Substitutions in an antibody Fv against an MBG domain-containing protein

The target was an MBG domain-containing protein from Algoriphagus aestuariicola: EGNLEITERAIEVTADDQTKVYGEADPALTYQITSGSLAFSDAFTGALGRDAGEDVGNYAITQGTLALSSNYDLSFVEGNLEIT

The starting antibody Fv, numbered sequentially along its heavy (H:) and light (L:) chains, was: VH: QVQLVQSGGEVKKPGASVKVSCKASGYTFTNDQISWVRQAPGQGLEWMGWIIPANGQTNYEQKFQGRVTMTTDTSTGTAYMELRSLTSDDTAVYYCARIKQDYYDPDTSMGMDVWGQGTTVTVSS VL: DIQLTQSPDSLAVSLGERATINCKSSQSLYLKNLKKNALAWYQQKPGQPPKLLIYWASTRASGVPDRFSGSGSGTDFTLTISSLQAEDVAVYYCQQFAAVPWTFGGGTKVDIK

Backbone model:
């Protein structure tokens, strides 16, 4: 008698750094898969977020609701939005 | 108040296309996502796909790939769903729904919290 | 794809009594980064669009009465109506938003006994 164990697929996502000028709308928040890959036709659900604020400064770009199924071990590396 | 108002019902013949509109009001259209869900008579709910109005990105359920196109017009706050090559299996009520996205608070995100009134599409020979 | 199985398909409950609806997922709906389960519950009355009741498994949507509550984690989830009212006669659906494609359960019809 033998077993097949299927383990989680590792994947790392890194948010891209962004900039904007005070008073402008946010640029589209984007990310890269920096390690691992999606299998089959799987896709992310949800969206990136960021720390709140519109004053000049730096704001973390966060994972937000970006997600994959429990078949994945998703790691996330935050990015930065600089408002100048 | 947040509202989604859909176009009126349609009767179509097999092989035709239908394009349903969904006019949003009461919120910033580009902040959230739009999902399309259909319901055949006497049946449950079936997710068709979603679109992100801010950038036009879409994700379609596999069975609709190649037959569906979802678009938005951000100047009017309107989402559209076009379904091509209709068959009698496509007879259903089609709903648009807002997927709430709070950019700063994921805990208040991801619910389909506002639904359109539905558009009945009847496909008959 | 993530399959959601609701049970029972229908139930009849006396006014003021508890109604319990179960939803079982073929995969865990737990999102580690948010420490939450990506499950929602909807109510649909005849001729009306669905109405969001619960999301993130246990968070009540705005304007939803306290008698509605959601619980569960991982693969097993429950919607409870603690004291059934006449206006609660409807079909109830669970829905997962953990993975694309998003999927619904088959629905549970709740009637007054």
């Amino acid at each position: 008698e033998g077993n097949l164990e299927i383990t989680e697929r590792a994947i790392e996502v890194t948010a891209d750094d962004q900039t904007k000028v005070y008073g402008e709308a946010d640029p589209a928040l984007t990310y890269q898969i920096t390690s691992g890959s999606l299998a089959f036709s799987d896709a992310f659900t949800g969206a990136l977020g960021r720390d709140a604020g519109e004053d000049v400064g730096n704001y973390a770009i966060t994972q937000g609701t970006l997600a994959l199924s429990s078949n994945y071990d998703l790691s996330f590396v935050e990015g930065n939005l600089e408002i100048t | 108040q947040v509202q989604l108002v859909q176009s009126g019902g349609e009767v179509k013949k097999p092989g035709a296309s239908v394009k349903v509109s969904c006019k949003a009001s009461g919120y910033t259209f580009t902040n959230d996502q739009i999902s399309w869900v259909r319901q055949a008579p006497g049946q449950g709910l079936e997710w068709m796909g979603w679109i992100i109005p801010a950038n036009g990105q879409t994700n379609y359920e596999q069975k609709f790939q190649g037959r569906v196109t979802m678009t938005t017009d951000t100047s009017t706050g309107t989402a559209y769903m076009e379904l091509r090559s209709l068959t009698s299996d496509d007879t259903a009520v089609y709903y648009c729904a807002r997927i709430k996205q709070d950019y700063y608070d994921p805990d208040t995100s991801m619910g389909m919290d506002v639904w359109g009134q539905g558009t009945t599409v009847t496909v008959s020979s | 794809d993530i399959q959601l199985t609701q049970s029972p398909d229908s139930l009849a409950v006396s006014l003021g009594e508890r109604a319990t609806i179960n939803c079982k997922s073929s995969q865990s709906l737990y999102l580690k980064n948010l420490k939450k389960n990506a499950l929602a519950w909807y109510q649909q009355k005849p001729g009306q669009p669905p109405k969001l009741l619960i999301y993130w498994a246990s968070t009540r949507a705005s304007g939803v009465p306290d008698r509605f509550s959601g619980s569960g984690s991982g693969t097993d989830f429950t919607l409870t109506i603690s004291s059934l009212q006449a206006e609660d006669v409807a079909v109830y659906y669970c829905q997962q938003f953990a993975a694309v494609p998003w999927t619904f359960g088959g629905g549970t019809k709740v009637d007054i006994k």

Nothing was measured in a laboratory, and every structure and effect on binding was a model's prediction.

The first variant had threonine in place of H:Tyr103 and alanine in place of H:Pro106, both in CDR-H3. The tyrosine had hydrogen-bonded to target Asp26, rested against Asp26, Leu29 and Arg50, and shared a backbone hydrogen bond with Arg50. The proline had touched target Gly64. Bearing these substitutions, the binder was predicted to bind less strongly than the starting design, which remained the current lead. Threonine kept only the backbone bond, and alanine made no steady contact. Lost packing may have mattered, though neither substitution could be blamed alone.

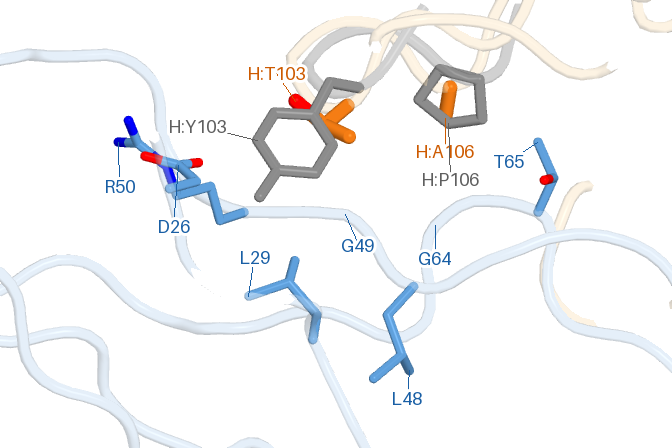
Threonine in place of H:Tyr103 and alanine in place of H:Pro106, with old side chains gray, new ones orange, and target residues including Asp26, Arg50 and Gly64 blue. Here and below, any dashes link polar atoms that lie close in one sampled model; a bond that most other predictions lack is treated as absent in the text.

Next came glutamate in place of H:Tyr103, beside target Asp26, and proline in place of L:Asn33, a CDR-L1 residue that had touched target Gln63. This binder was a far weaker predicted hit than the current lead, and it could not be placed reliably on the target. Glutamate may have repelled Asp26, or proline may have distorted its loop.

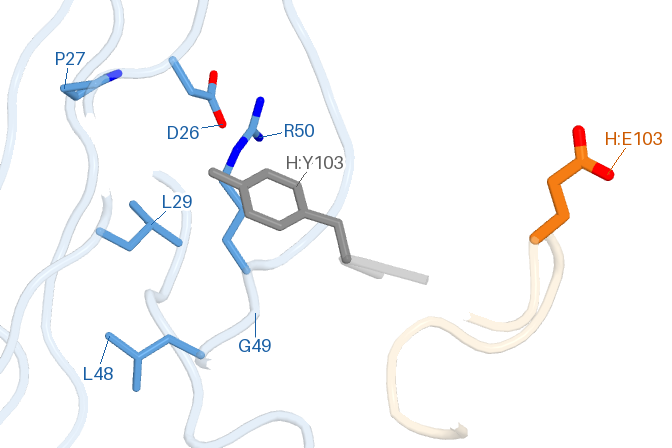
Glutamate in place of H:Tyr103, overlaid on the earlier design's pose near target Asp26, Leu29 and Arg50.

In CDR-L3, lysine was tried in place of L:Ala98, which had only grazed target Thr45, Ala67, Leu68 and Ser69. The substitution left the modelled hold far looser than that of the current lead. No dependable binding arrangement emerged. A long, charged side chain probably fitted poorly where a methyl group had sat.

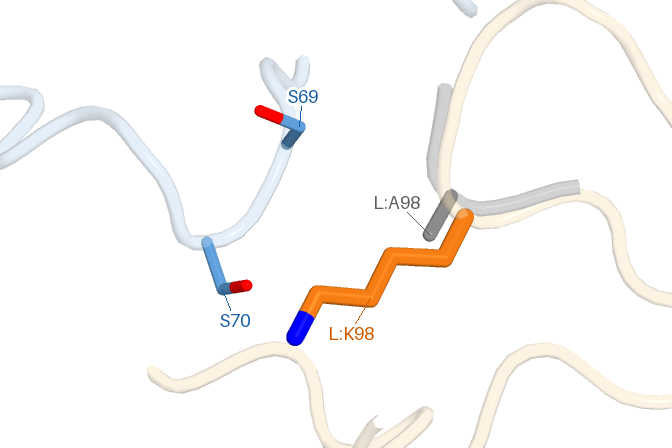
Lysine in place of L:Ala98, beside target Ser69 and Ser70.

Another variant combined isoleucine in place of H:Tyr103, glycine in place of H:Met110 and glycine in place of L:Ala99. On the target, the tyrosine had lain against Asp26, Leu29 and Arg50, the methionine against Gly46 and Thr65, and the alanine against Ser69. Given these substitutions, the variant was expected to roughly equal the current lead in binding. Isoleucine kept just the backbone bond to Arg50 and the glycines made little contact, while L:Trp102 gained packing against target Thr45. The lost contacts may have been dispensable or compensated. The substitutions were not carried forward.

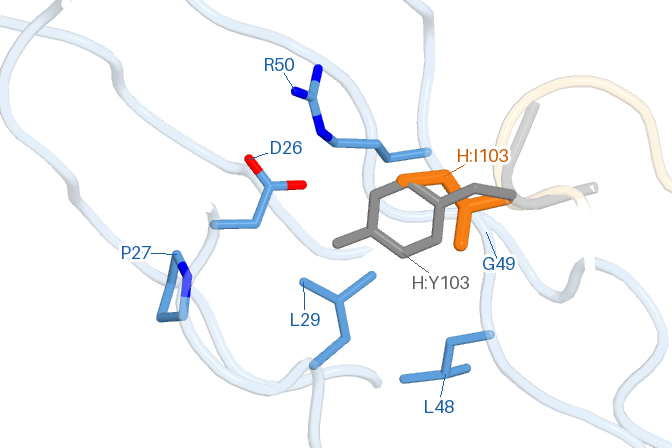
Isoleucine in place of H:Tyr103, near target Asp26, Leu29 and Arg50.

Phenylalanine in place of H:Tyr104 was then joined by threonine in place of H:Pro106 and tyrosine in place of L:Lys32. H:Tyr104 had hydrogen-bonded to target Arg50 and lain along Arg50, Asp51 and Ala52. The proline had touched target Gly64, and the lysine had formed a salt bridge with target Glu8. With these substitutions, the binder was predicted to bind less strongly than the current lead. Its placement was uncertain, so the loss of the hydroxyl or of the charge was only a possible cause.

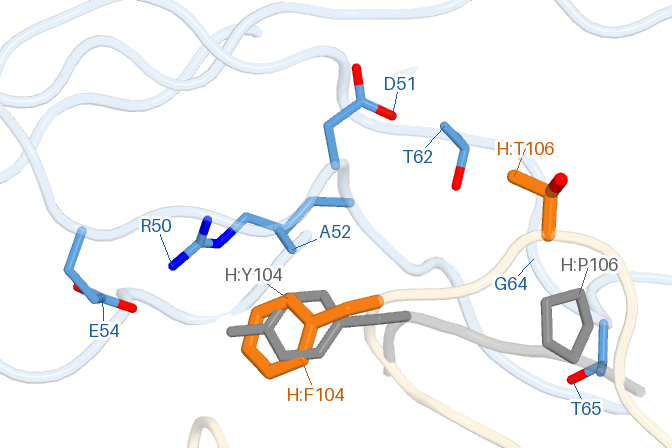
Phenylalanine in place of H:Tyr104 and threonine in place of H:Pro106, near target Arg50, Ala52 and Gly64.

Serine in place of H:Tyr103 and phenylalanine in place of H:Met110 changed the residues facing target Asp26 and Thr65, respectively. The result was a weaker computed hit than the current lead. With no trustworthy pose, contacts could not explain it, although serine offered less packing surface than tyrosine, and phenylalanine less flexibility than methionine.

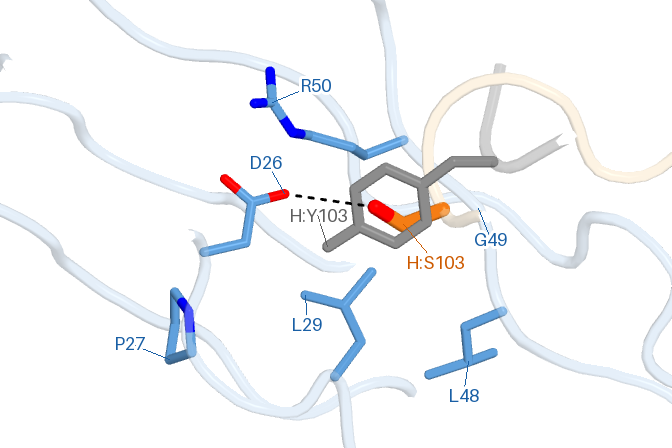
Serine in place of H:Tyr103, near target Asp26, Leu29 and Arg50.

A light-chain variant carried threonine in place of L:Ser28, tyrosine in place of L:Leu31 and threonine in place of L:Ala99. The serine's backbone had hydrogen-bonded to target Ser70, while the leucine and alanine had touched target Ala67 and Ser69, respectively. Together the substitutions left the predicted hold far looser than the current lead's. The complex could not be modelled with confidence. Every new side chain was larger, so crowding along this target loop was plausible.

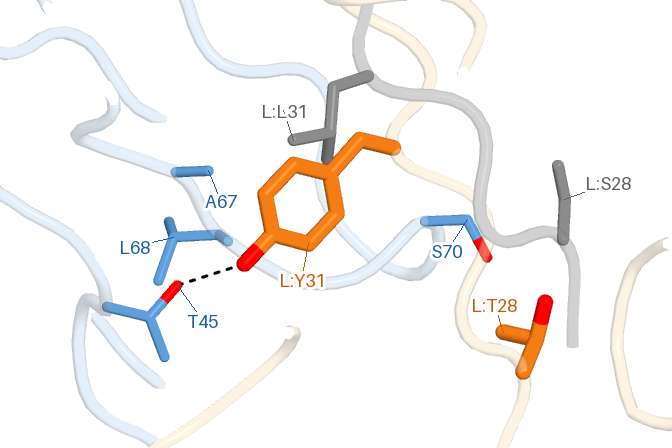
Tyrosine in place of L:Leu31 and threonine in place of L:Ser28, near target Ala67, Leu68 and Ser70.

Phenylalanine in place of H:Tyr104, a hydrogen-bond partner of target Arg50, was next paired with aspartate in place of H:Met110, which had covered target Gly46 and Thr65. Given this pair, the variant was expected to fall short of the current lead in binding. Its pose was unresolved. A carboxylate in methionine's position may have had to shed water without finding a partner, but its effect was not isolated.

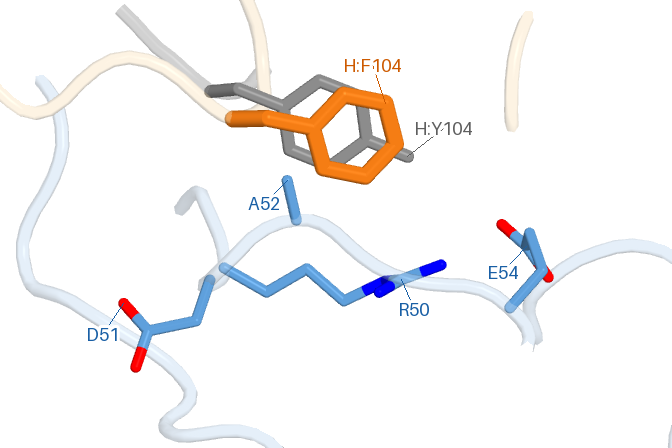
Phenylalanine in place of H:Tyr104, near target Arg50, Asp51 and Ala52.

Leucine in place of H:Tyr104 changed only the residue lying along target Arg50, Asp51 and Ala52. Bearing this substitution, the binder was modelled as binding less strongly than the current lead. Leucine still touched Arg50 and Ala52 but lost the hydrogen bond and the Asp51 contact, while L:Asn33 gained a hydrogen bond to the backbone of target Leu66. A branched side chain probably covered this stretch less well than a flat ring.

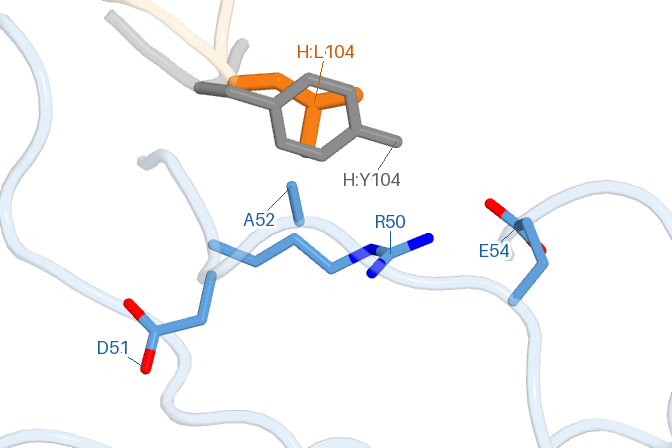
Leucine in place of H:Tyr104, near target Arg50, Asp51 and Ala52.

The following variant had histidine in place of H:Tyr103, phenylalanine in place of H:Tyr104 and threonine in place of L:Leu31. Both tyrosines had contacted target Arg50, and the leucine had met target Ala67. This binder was a predicted hit comparable to the current lead, and it was not adopted. Histidine kept only the backbone bond and threonine had no steady contact, but phenylalanine preserved the packing along target Arg50, Asp51 and Ala52. In this setting, the ring of H:Tyr104 seemed to matter more than its hydroxyl.

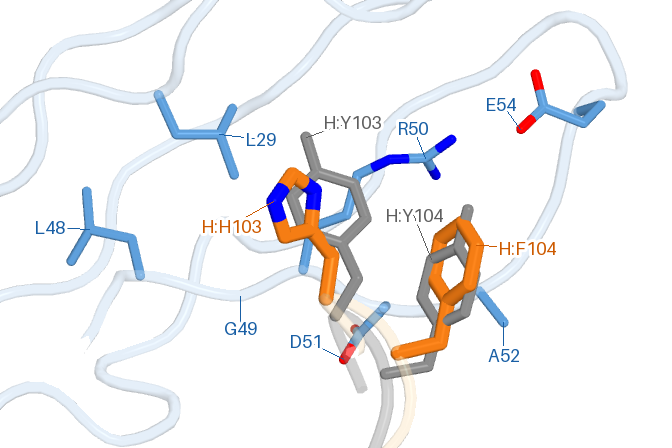
Histidine in place of H:Tyr103 and phenylalanine in place of H:Tyr104, near target Leu29, Arg50 and Ala52.

Methionine was then put in place of L:Ala98, which had brushed target Thr45 and the stretch from Ala67 to Ser69. It left the computed hold looser than the current lead's. Methionine packed against Ser69, a gain that did not explain the outcome. Taken with the lysine variant, this suggested that long side chains suited the position poorly even without a charge.

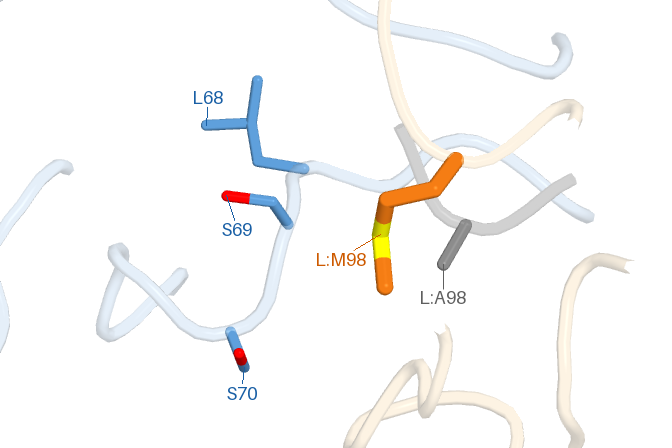
Methionine in place of L:Ala98, beside target Leu68, Ser69 and Ser70.

Glutamine in place of H:Tyr104, isoleucine in place of H:Pro106 and asparagine in place of L:Lys32 altered partners of target Arg50, Gly64 and Glu8, respectively. With these substitutions, binding was expected to fall short of the current lead's. No reliable pose was found. Removing the aromatic ring, the proline's rigidity or the lysine's charge could each have contributed.

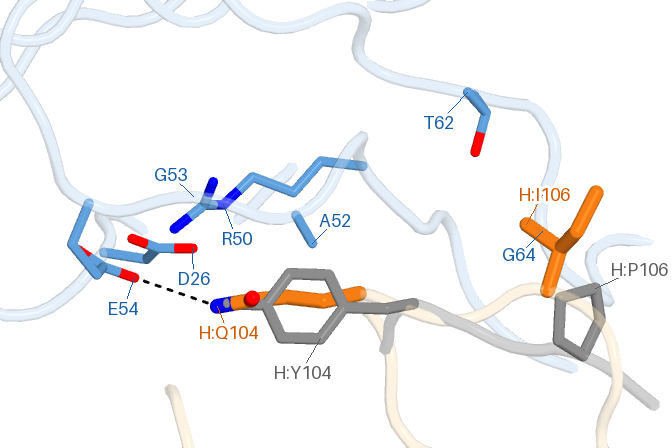
Glutamine in place of H:Tyr104 and isoleucine in place of H:Pro106, near target Arg50, Ala52 and Gly64.

Threonine in place of H:Tyr104 set a short, hydroxyl-bearing side chain where tyrosine had hydrogen-bonded to target Arg50. So changed, the binder was predicted to bind less strongly than the current lead. Its contacts could not be assigned with confidence, but threonine probably lacked the reach and surface of the ring.

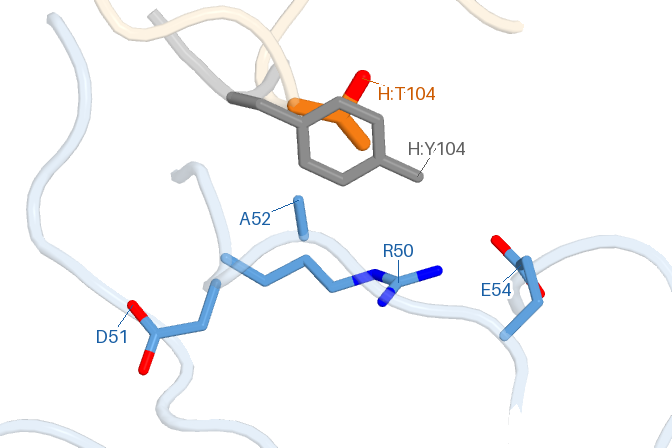
Threonine in place of H:Tyr104, near target Arg50, Asp51 and Ala52.

Glutamine in place of H:Tyr104, the ring lying along target Arg50 to Ala52, was also tried alone. This binder was a far weaker predicted hit than the current lead. Its position on the target was again uncertain. Hydrogen-bonding ability on a flexible side chain apparently could not stand in for aromatic packing.

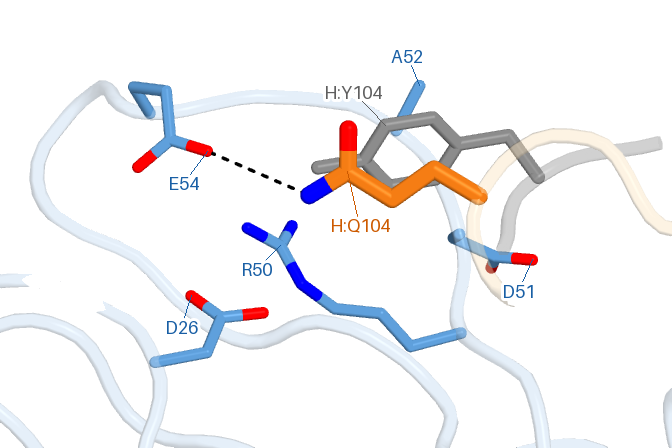
Glutamine in place of H:Tyr104, near target Arg50, Ala52 and Glu54.

Aspartate in place of H:Asn55, in CDR-H2, came with histidine in place of L:Asn33. The heavy-chain asparagine had made no steady contact, and the light-chain one had touched target Gln63. The pair left the predicted hold tighter, and this variant became the current lead. Histidine kept the packing and added hydrogen bonds to Gln63 and the backbone of target Gly64. H:Asp55 found no steady partner, and H:Met110 lost its contact with target Gly46. The histidine's bonds offered the likelier explanation, though this variant alone could not separate the substitutions.

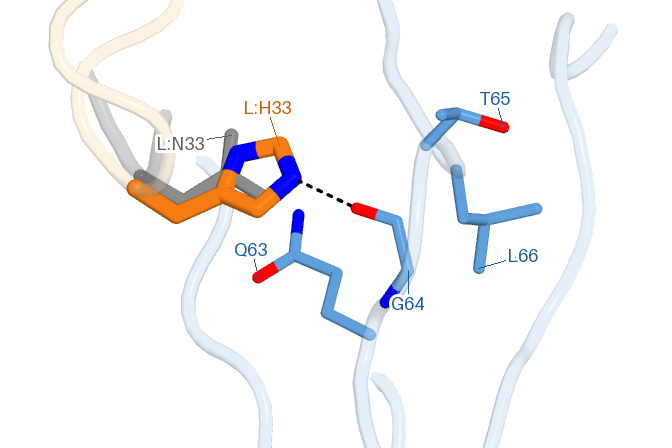
Histidine in place of L:Asn33, beside target Gln63, Gly64, Thr65 and Leu66.

On that background, lysine was put in place of H:Tyr103, which had hydrogen-bonded to target Asp26 and touched Leu29 and Arg50. Given this substitution, the variant was expected to surpass the current lead in binding, and it was carried forward. Lysine formed a salt bridge with Asp26 and retained both the packing and the backbone bond with Arg50. Pairing with the aspartate probably outweighed the cost of approaching the arginine's positive charge.

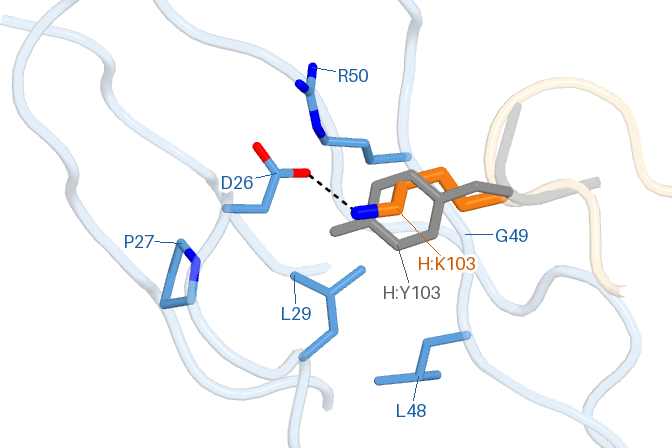
Lysine in place of H:Tyr103, near target Asp26, Leu29 and Arg50.

The next variant had tyrosine in place of H:Lys100, methionine in place of L:Phe97 and proline in place of L:Ala98. The lysine had lacked steady target contact, and both light-chain residues had only skimmed target Thr45, the alanine also brushing Ala67 to Ser69. Bearing these substitutions, the binder was predicted to bind more strongly and became the current lead. The backbones of L:Met97 and L:Pro98 both hydrogen-bonded to Thr45, while H:Tyr100 made no steady contact. H:Lys103 gained packing against target Leu29 and Gly49. Meanwhile, L:Val100 lost its packing and L:Trp102 its hydrogen bond with Thr45, and H:Tyr104 lost a hydrogen bond to target Glu54. CDR-L3 may have presented its backbone more favorably, but no single substitution could take the credit.

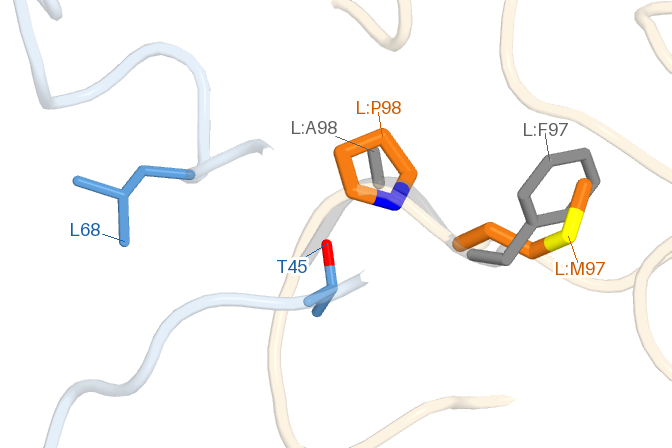
Proline in place of L:Ala98 and methionine in place of L:Phe97, near target Thr45 and Leu68.

Asparagine in place of L:His33 restored the original residue where histidine had hydrogen-bonded to target Gln63 and Gly64. This binder was a weaker predicted hit than the current lead, so histidine stayed. Asparagine touched Gln63 without either bond. Contacts also shifted elsewhere, with L:Lys32 regaining its salt bridge to target Glu8 and L:Ala99 losing its packing against target Ser69. The reversal isolated a benefit of histidine, probably arising from its hydrogen bonds.

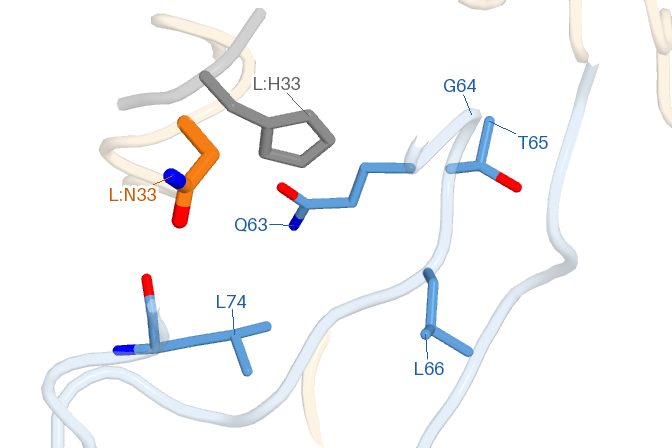
Asparagine in place of L:His33, near target Gln63, Gly64 and Leu66.

The best design overall carried H:Asp55, H:Tyr100, H:Lys103, L:His33, L:Met97 and L:Pro98. Its interface was modelled with confidence, and it was predicted to bind far better than the starting design.

Its sequence was: VH: QVQLVQSGGEVKKPGASVKVSCKASGYTFTNDQISWVRQAPGQGLEWMGWIIPADGQTNYEQKFQGRVTMTTDTSTGTAYMELRSLTSDDTAVYYCARIYQDKYDPDTSMGMDVWGQGTTVTVSS VL: DIQLTQSPDSLAVSLGERATINCKSSQSLYLKHLKKNALAWYQQKPGQPPKLLIYWASTRASGVPDRFSGSGSGTDFTLTISSLQAEDVAVYYCQQMPAVPWTFGGGTKVDIK

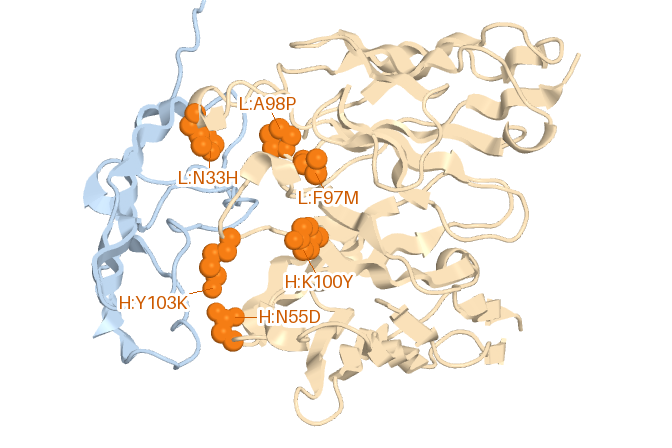
The whole final complex, with the target pale blue, the binder pale orange and the side chains that differ from the start as orange spheres.

Against this target, the predictions favored an interface in which CDR-H3, CDR-L1 and CDR-L3 engaged mostly loop residues. The best-supported choices were lysine at H:103 to pair with target Asp26, an aromatic ring at H:104 to lie against target Arg50 and Ala52, and histidine at L:33 to hydrogen-bond with target Gln63 and Gly64. L:Met97 and L:Pro98, whose backbones bonded to target Thr45, were supported only as a group with H:Tyr100. Around these, H:Gln101 met target Ala47 and Thr65, H:Pro106 met Gly64, L:Gln27 met Ser70, L:Leu31 met Ala67, L:Ala99 met Ser69, and L:Lys32 paired with Asp73, though none of these binder residues was varied alone.

The predictions disfavored non-aromatic residues at H:104 and long side chains at L:98, where compact alanine or proline fared better. With less certainty, because the evidence came from combined substitutions, they also argued against acidic or small polar residues at H:103 and against added bulk facing target Ala67 to Ser70.